# Fitting an antibody to a Desulfuromonadales disulfide oxidoreductase

This site on a disulfide oxidoreductase from Desulfuromonadales poses a mixed chemical problem. Its helices display nonpolar side chains among polar and charged ones, while an adjoining loop, rich in glycine and cysteine, offers much of its surface as backbone. A binder must cover the greasy parts without stranding polar groups away from water.

Target sequence: MNLKVNKNMTFKDVLDMGPEVVQVFVKYNMGCVGCAAAKFESIEQGAKAHGVNLDDLLRDLNNALND

Starting antibody Fv: VH: QVQLVESGPEMRKPGESLKISCKTSGYTSTHIYIAWVRQLPGKGLQWMGIIQPDESEIRYHPSVQGHVTMSTDSSLTTAYLQWSSLKASDTGIYYCARVLEFFDTLSIFASWGQGTLVTVSS VL: DIQLTQSPDSLAVSLGERATINCKSSQSLLDSESGYNSLAWYQHKSGQPPKLLFFWGSIRNSGVSDRFSGSGSGTDFTLTIDNLQAEDVALYYCQHSLESPSNFGQGTKLEIK

Every structure and outcome here is a structural model's prediction, plausible but never measured. The prefixes H: and L: mark the antibody's heavy and light chains, and unprefixed residues belong to the target. Numbering runs sequentially along each chain. Each trial modifies the working design, meaning the best one so far.

## Trial 1

Could H:E101→F with H:D104→W boost predicted affinity for the target?

Result: No, the pair is predicted to reduce binding. In the starting CDR-H3 loop, H:E101 makes a backbone hydrogen bond with C32, and H:D104 rests against C35. The variant cannot be placed reliably, so its contacts are unknown. Two bulky aromatics may fit poorly this close to the target's loop.

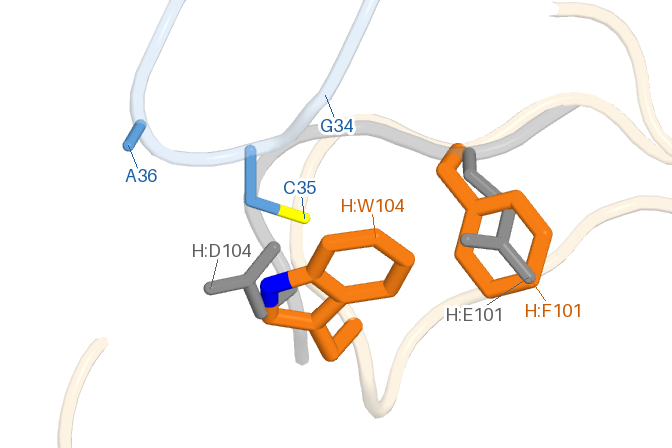
H:E101→F and H:D104→W near target G34, C35 and A36, with old side chains gray, new ones orange and target residues blue. These views use one predicted model apiece and draw its polar contacts as dashes; only those that persist from model to model count as bonds in the text.

## Trial 2

If the working design acquired H:F102→L and L:R60→Y, which way would modelled binding move?

Result: Downward, most likely. H:F102 lies against F25 and G31, while the backbone of L:R60 hydrogen-bonds to Q23. No dependable pose emerges for the variant. Leucine may be a poor stand-in for the broad ring, though either substitution could be responsible.

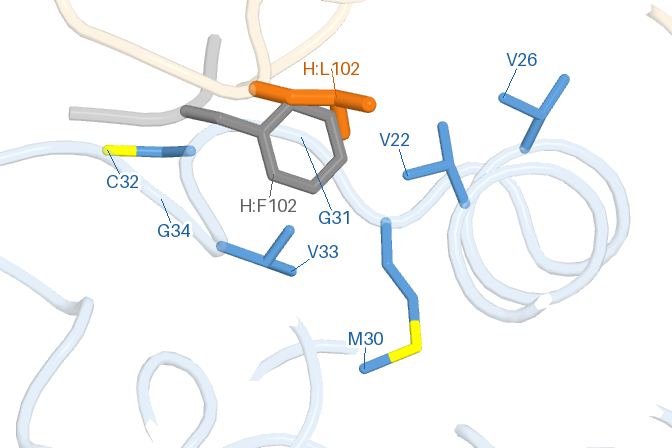
H:F102→L near target V22, V26 and the loop from M30 to G34.

## Trial 3

Is the variant with L:E33→Q and L:R60→T predicted to bind more strongly?

Result: No, it appears comparable, and the starting design stays. Neutral L:Q33 gives up a salt bridge to K39 and only grazes it and K12. L:T60 retains the bond to Q23, which uses the binder's backbone. H:V2 and H:R98 also lose interactions with N29, but none of these losses seems decisive.

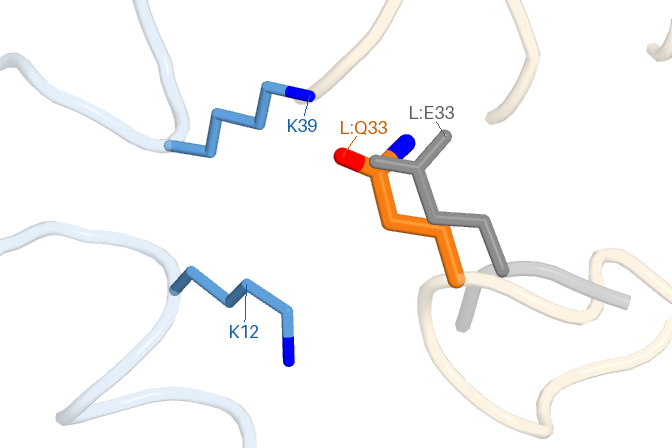
L:E33→Q beside target K12 and K39.

## Trial 4

How should a variant with H:L100→F and H:I108→L rank against the working design?

Result: Above it in predicted binding, so both substitutions are carried forward. H:L100 touched V26 and N29, and the phenylalanine extends that reach to M30 and G31. H:L108 merely brushes V22 and V26, where isoleucine sat against V26. H:E101 gains a backbone bond with V33, although H:S29 loses hold of H50. A flat ring plausibly covers the junction of helix and loop better, but its effect is not isolated.

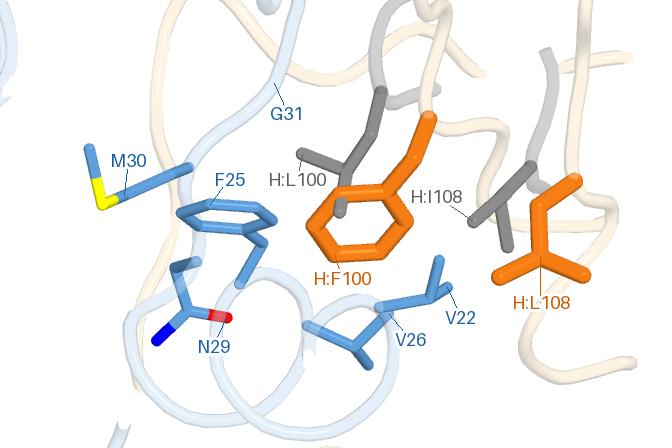
H:L100→F and H:I108→L near target V22, V26, N29, M30 and G31.

## Trial 5

If a variant with H:E101→W and H:F102→I were built, would it be expected to outbind the working design?

Result: Probably not; it would fall short. H:W101 keeps the backbone bond with C32, but both it and H:F103 lose theirs with V33. H:I102 still meets F25, trades V33 for L15 and V22, and bonds to the backbone of G34 and C35. This rearranged pairing between the loops may be less favorable.

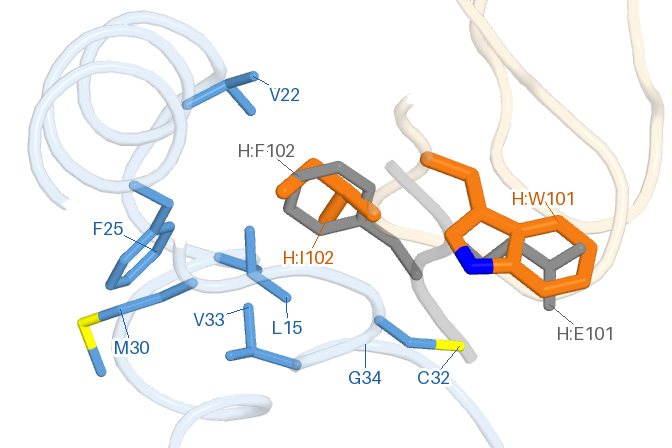
H:E101→W and H:F102→I near target L15, V22, F25, C32 and V33.

## Trial 6

What is the call on L:Y36→L with L:W56→I: keep, cut or indifferent?

Result: Cut; predicted binding worsens. L:L36 touches L15 as the tyrosine did, while L:I56 retains V22 but loses tryptophan's contact with L15. CDR-H1 also loses contacts with N29 and G31. Removing both aromatics may leave the light chain less well seated on the helical face.

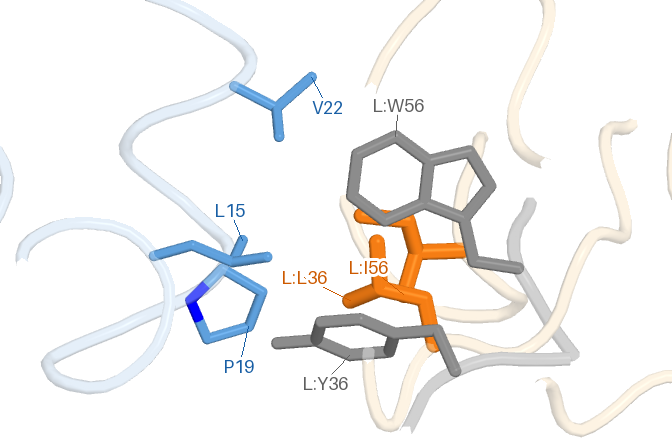
L:Y36→L and L:W56→I beside target L15, P19 and V22.

## Trial 7

Could H:F100→T with H:D104→V strengthen computed binding?

Result: No, it is predicted to weaken binding greatly. H:F100 covers V26 and N29 through G31, and H:D104 touches C35 and hydrogen-bonds to the backbone of A36. The variant has no trustworthy pose to inspect. Still, threonine offers much less surface than the ring, and valine's side chain cannot hydrogen-bond, so both may contribute.

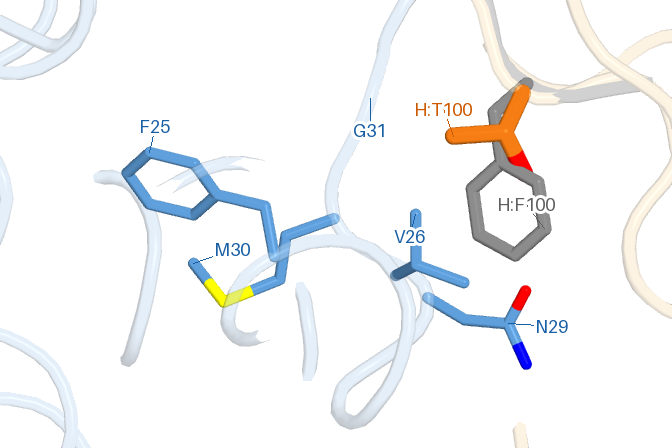
H:F100→T near target F25, V26, N29, M30 and G31.

## Trial 8

Suppose the working design acquires L:I59→W and L:S62→Y. Where does predicted binding go?

Result: Most likely down. The larger CDR-L2 side chains find no new partners: L:W59 still lies on P19, and L:Y62 skims Q23 as serine did. Meanwhile, the backbone bonds from H:E101 to C32 and H:F103 to V33 disappear. Extra bulk here may disturb the seating of CDR-H3.

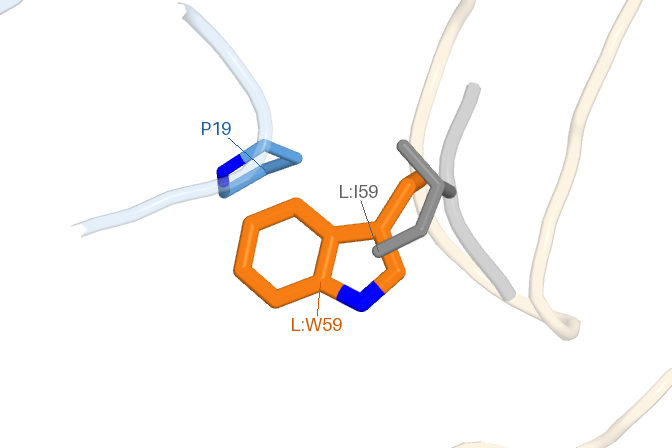
L:I59→W beside target P19.

## Trial 9

Is tighter binding predicted for L:Y36→W together with L:W56→Y?

Result: No, the variant is expected to bind more weakly. Both positions leave L15, with L:W36 moving onto G18, P19 and V22, and L:Y56 lying on P19 and V22. The antibody shifts on the target, and H:E101 loses its backbone bond with V33. Keeping both positions aromatic is apparently not enough to preserve the fit.

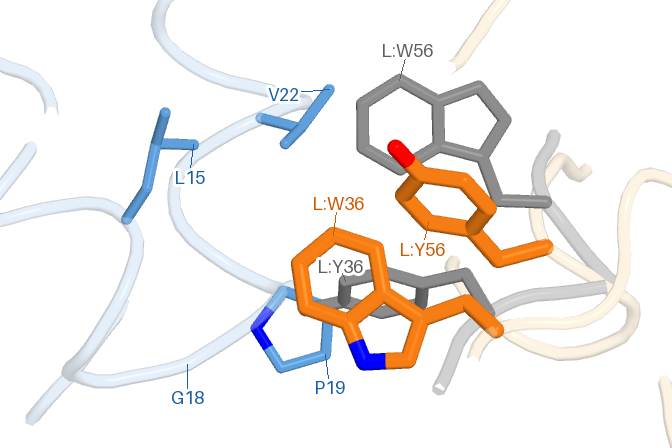
L:Y36→W and L:W56→Y near target L15, G18, P19 and V22, with the old binder laid onto the new pose.

## Trial 10

Where should H:R98→Y with H:L108→F rank relative to the working design?

Result: Level with it in predicted binding, so neither is adopted. Tyrosine forfeits arginine's hydrogen bond to N29 and hardly reaches that residue. H:F108 settles onto V22 and V26, which leucine only brushed. Better nonpolar packing may offset the lost polar contact.

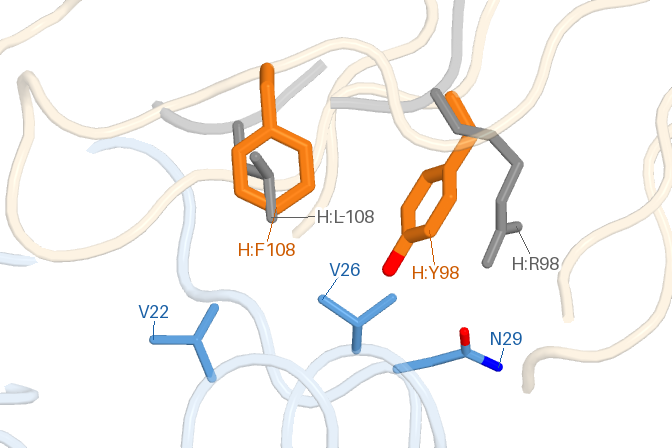
H:R98→Y and H:L108→F near target V22, V26 and N29.

## Trial 11

Would a variant built with H:E101→I and L:I59→V beat the working design in modelled binding?

Result: Probably not; they would be even, and the working design stands. H:I101 keeps the backbone bond with V33, loses the one with C32 and leans on C35. The smaller L:V59 still covers P19. The negative charge of H:E101 therefore looks dispensable, as suits a residue that bonds through its backbone.

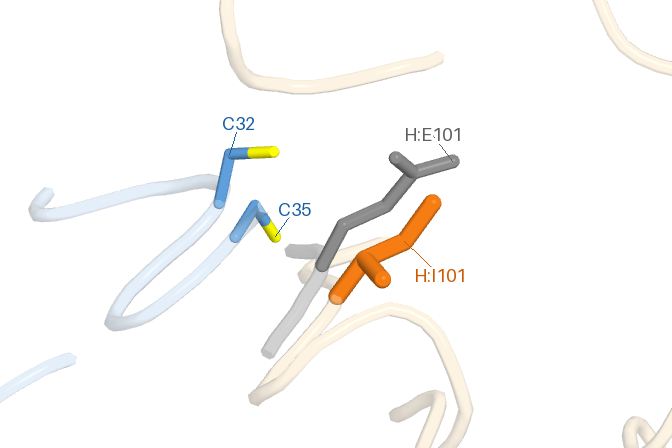
H:E101→I beside target C32 and C35.

## Trial 12

Keep, cut or indifferent: how do H:H31→M and H:F103→Y fare?

Result: Keep; predicted binding improves, and both enter the working design. H:Y103 preserves phenylalanine's contacts with K12 and L15 and its backbone bond with V33. It leaves G34 but adds hydrogen bonds to the side chain and backbone of D16. H:M31 only grazes G31, whereas histidine lay against G31 and H50. Nearby, H:E101 switches a backbone bond from C32 to G31. The tyrosine hydroxyl is the likelier source of the gain, though it is not tested alone.

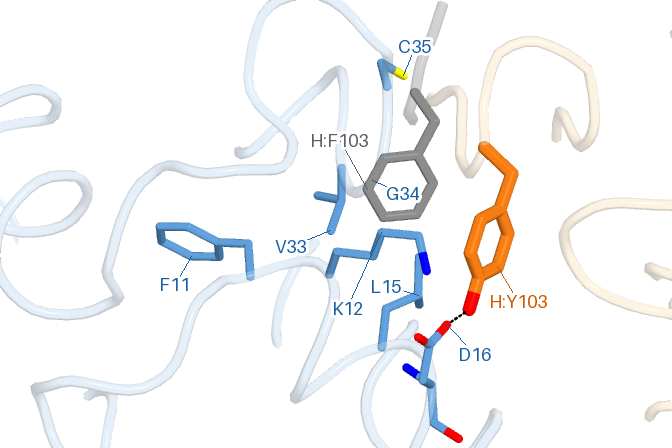
H:F103→Y near target K12, L15, D16 and V33.

## Trial 13

Might H:V99→T with L:N61→R raise computed affinity?

Result: No, the pair is predicted to lower it. H:T99, like valine, scarcely meets G31. L:N61 hydrogen-bonds to Q23, but the longer arginine only skims Q23 and V26, and H:Y103 loses contact with K12. A short amide may suit the spacing to Q23 better.

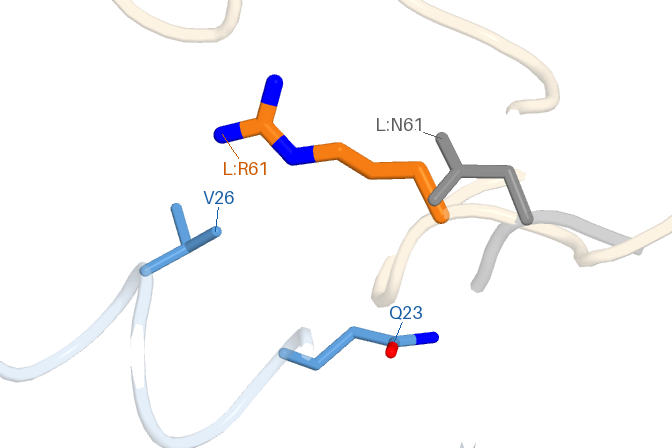
L:N61→R beside target Q23 and V26.

## Trial 14

With H:F100→L and L:L30→F in the working design, which direction would predicted binding take?

Result: Downward, in all likelihood. H:L100 holds V26 but gives up N29, M30 and G31. Neither L:L30 nor its replacement touches the target consistently, which points to the missing heavy-chain ring as the probable cause.

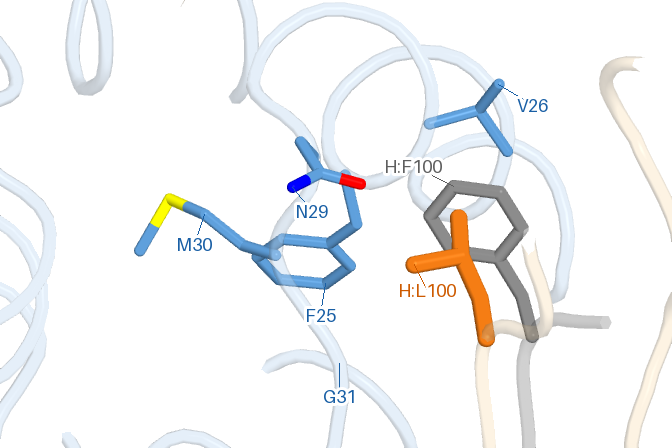
H:F100→L near target V26, N29, M30 and G31.

## Trial 15

Is the variant carrying H:F100→L and H:E101→G expected to bind more strongly?

Result: No, it is predicted to bind far more weakly. Leucine reaches only V26 and N29, and H:G101 loses the backbone bonds with G31 and V33. The bond from H:R98 to N29 goes too. The drop exceeds that in trial 14, suggesting that glycine's flexibility loosens the backbone pairing.

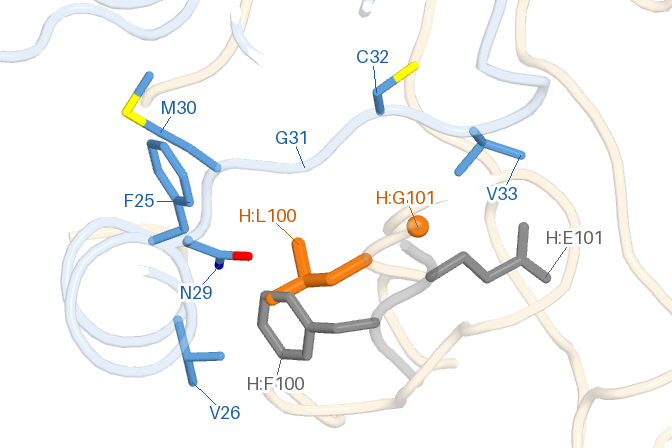
H:F100→L and H:E101→G near target V26 and the loop from N29 to V33.

## Trial 16

How does H:S29→F with L:W56→F rank against the working design?

Result: Above it in predicted binding, and both are kept. H:S29 only brushed N29, and H:F29 has no lasting target contact. L:F56 retains V22 while dropping tryptophan's contacts with L15 and P19. L:E33 goes from touching K12 to forming a salt bridge with it, which may help, but the contacts at the substituted positions do not explain the gain.

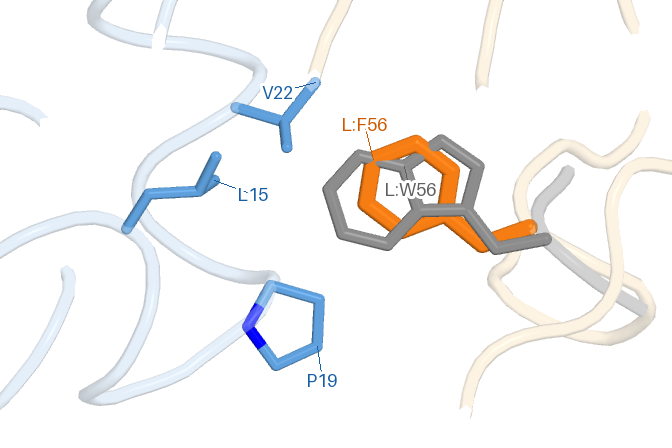
L:W56→F beside target L15, P19 and V22.

## Trial 17

Assuming a variant with H:F100→I and L:I59→Y were made, would it be predicted to bind better than the working design?

Result: Probably not; it would fall behind. H:I100 retains N29 and M30 but loses V26 and G31, while L:Y59 touches Q23 as well as P19. The antibody repositions, with H:Y27 moving from N29 to H50. Lost ring coverage and added bulk beside P19 could each be responsible.

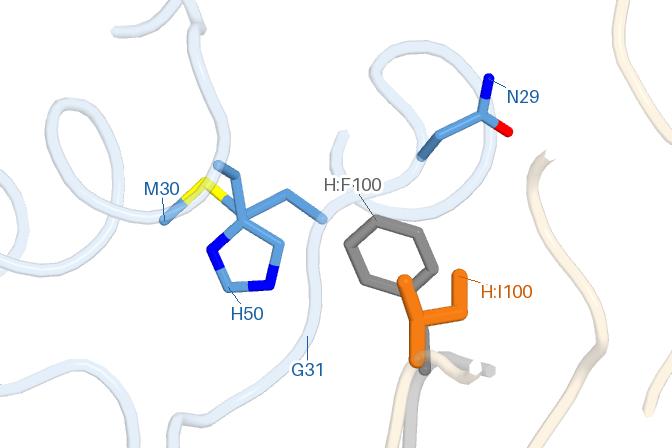
H:F100→I near target N29, M30, G31 and H50, with the old binder laid onto the new pose.

## What the target wants from a binder

The best design is that of trial 16, which is predicted to bind far better than the start and has a confidently modelled interface. It carries H:S29→F, H:H31→M, H:L100→F, H:F103→Y, H:I108→L and L:W56→F.

Final sequence: VH: QVQLVESGPEMRKPGESLKISCKTSGYTFTMIYIAWVRQLPGKGLQWMGIIQPDESEIRYHPSVQGHVTMSTDSSLTTAYLQWSSLKASDTGIYYCARVFEFYDTLSLFASWGQGTLVTVSS VL: DIQLTQSPDSLAVSLGERATINCKSSQSLLDSESGYNSLAWYQHKSGQPPKLLFFFGSIRNSGVSDRFSGSGSGTDFTLTIDNLQAEDVALYYCQHSLESPSNFGQGTKLEIK

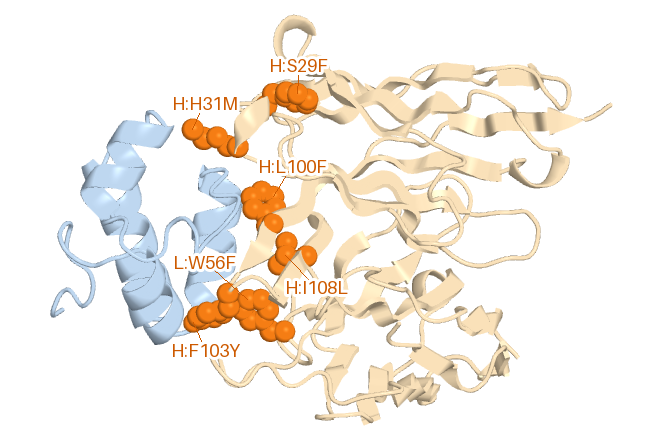
The whole final complex, with the target pale blue, the binder pale orange and side chains that differ from the start as orange spheres.

Because substitutions come in pairs, preferences at single positions are inferences. The predictions favor an interface built around an aromatic CDR-H3. H:F100 spans V26 and N29 through G31, H:F102 sits among L15, V22, F25 and V33, and H:Y103 combines packing with hydrogen bonds to D16. Backbone pairing with the target's loop matters too, and glutamate or isoleucine can supply it at H:101. Aspartate at H:104 offers a small polar partner for the backbone of A36.

On the light chain, the predictions favor tyrosine at L:36, phenylalanine at L:56 against V22, a compact branched residue at L:59 against P19, and asparagine at L:61 for Q23. The charges at L:33 and H:98 appear negotiable.

The predictions disfavor smaller, nonaromatic residues at H:100 and H:102, glycine or large aromatics at H:101, nonpolar replacements at H:104, and bulky rings at L:59.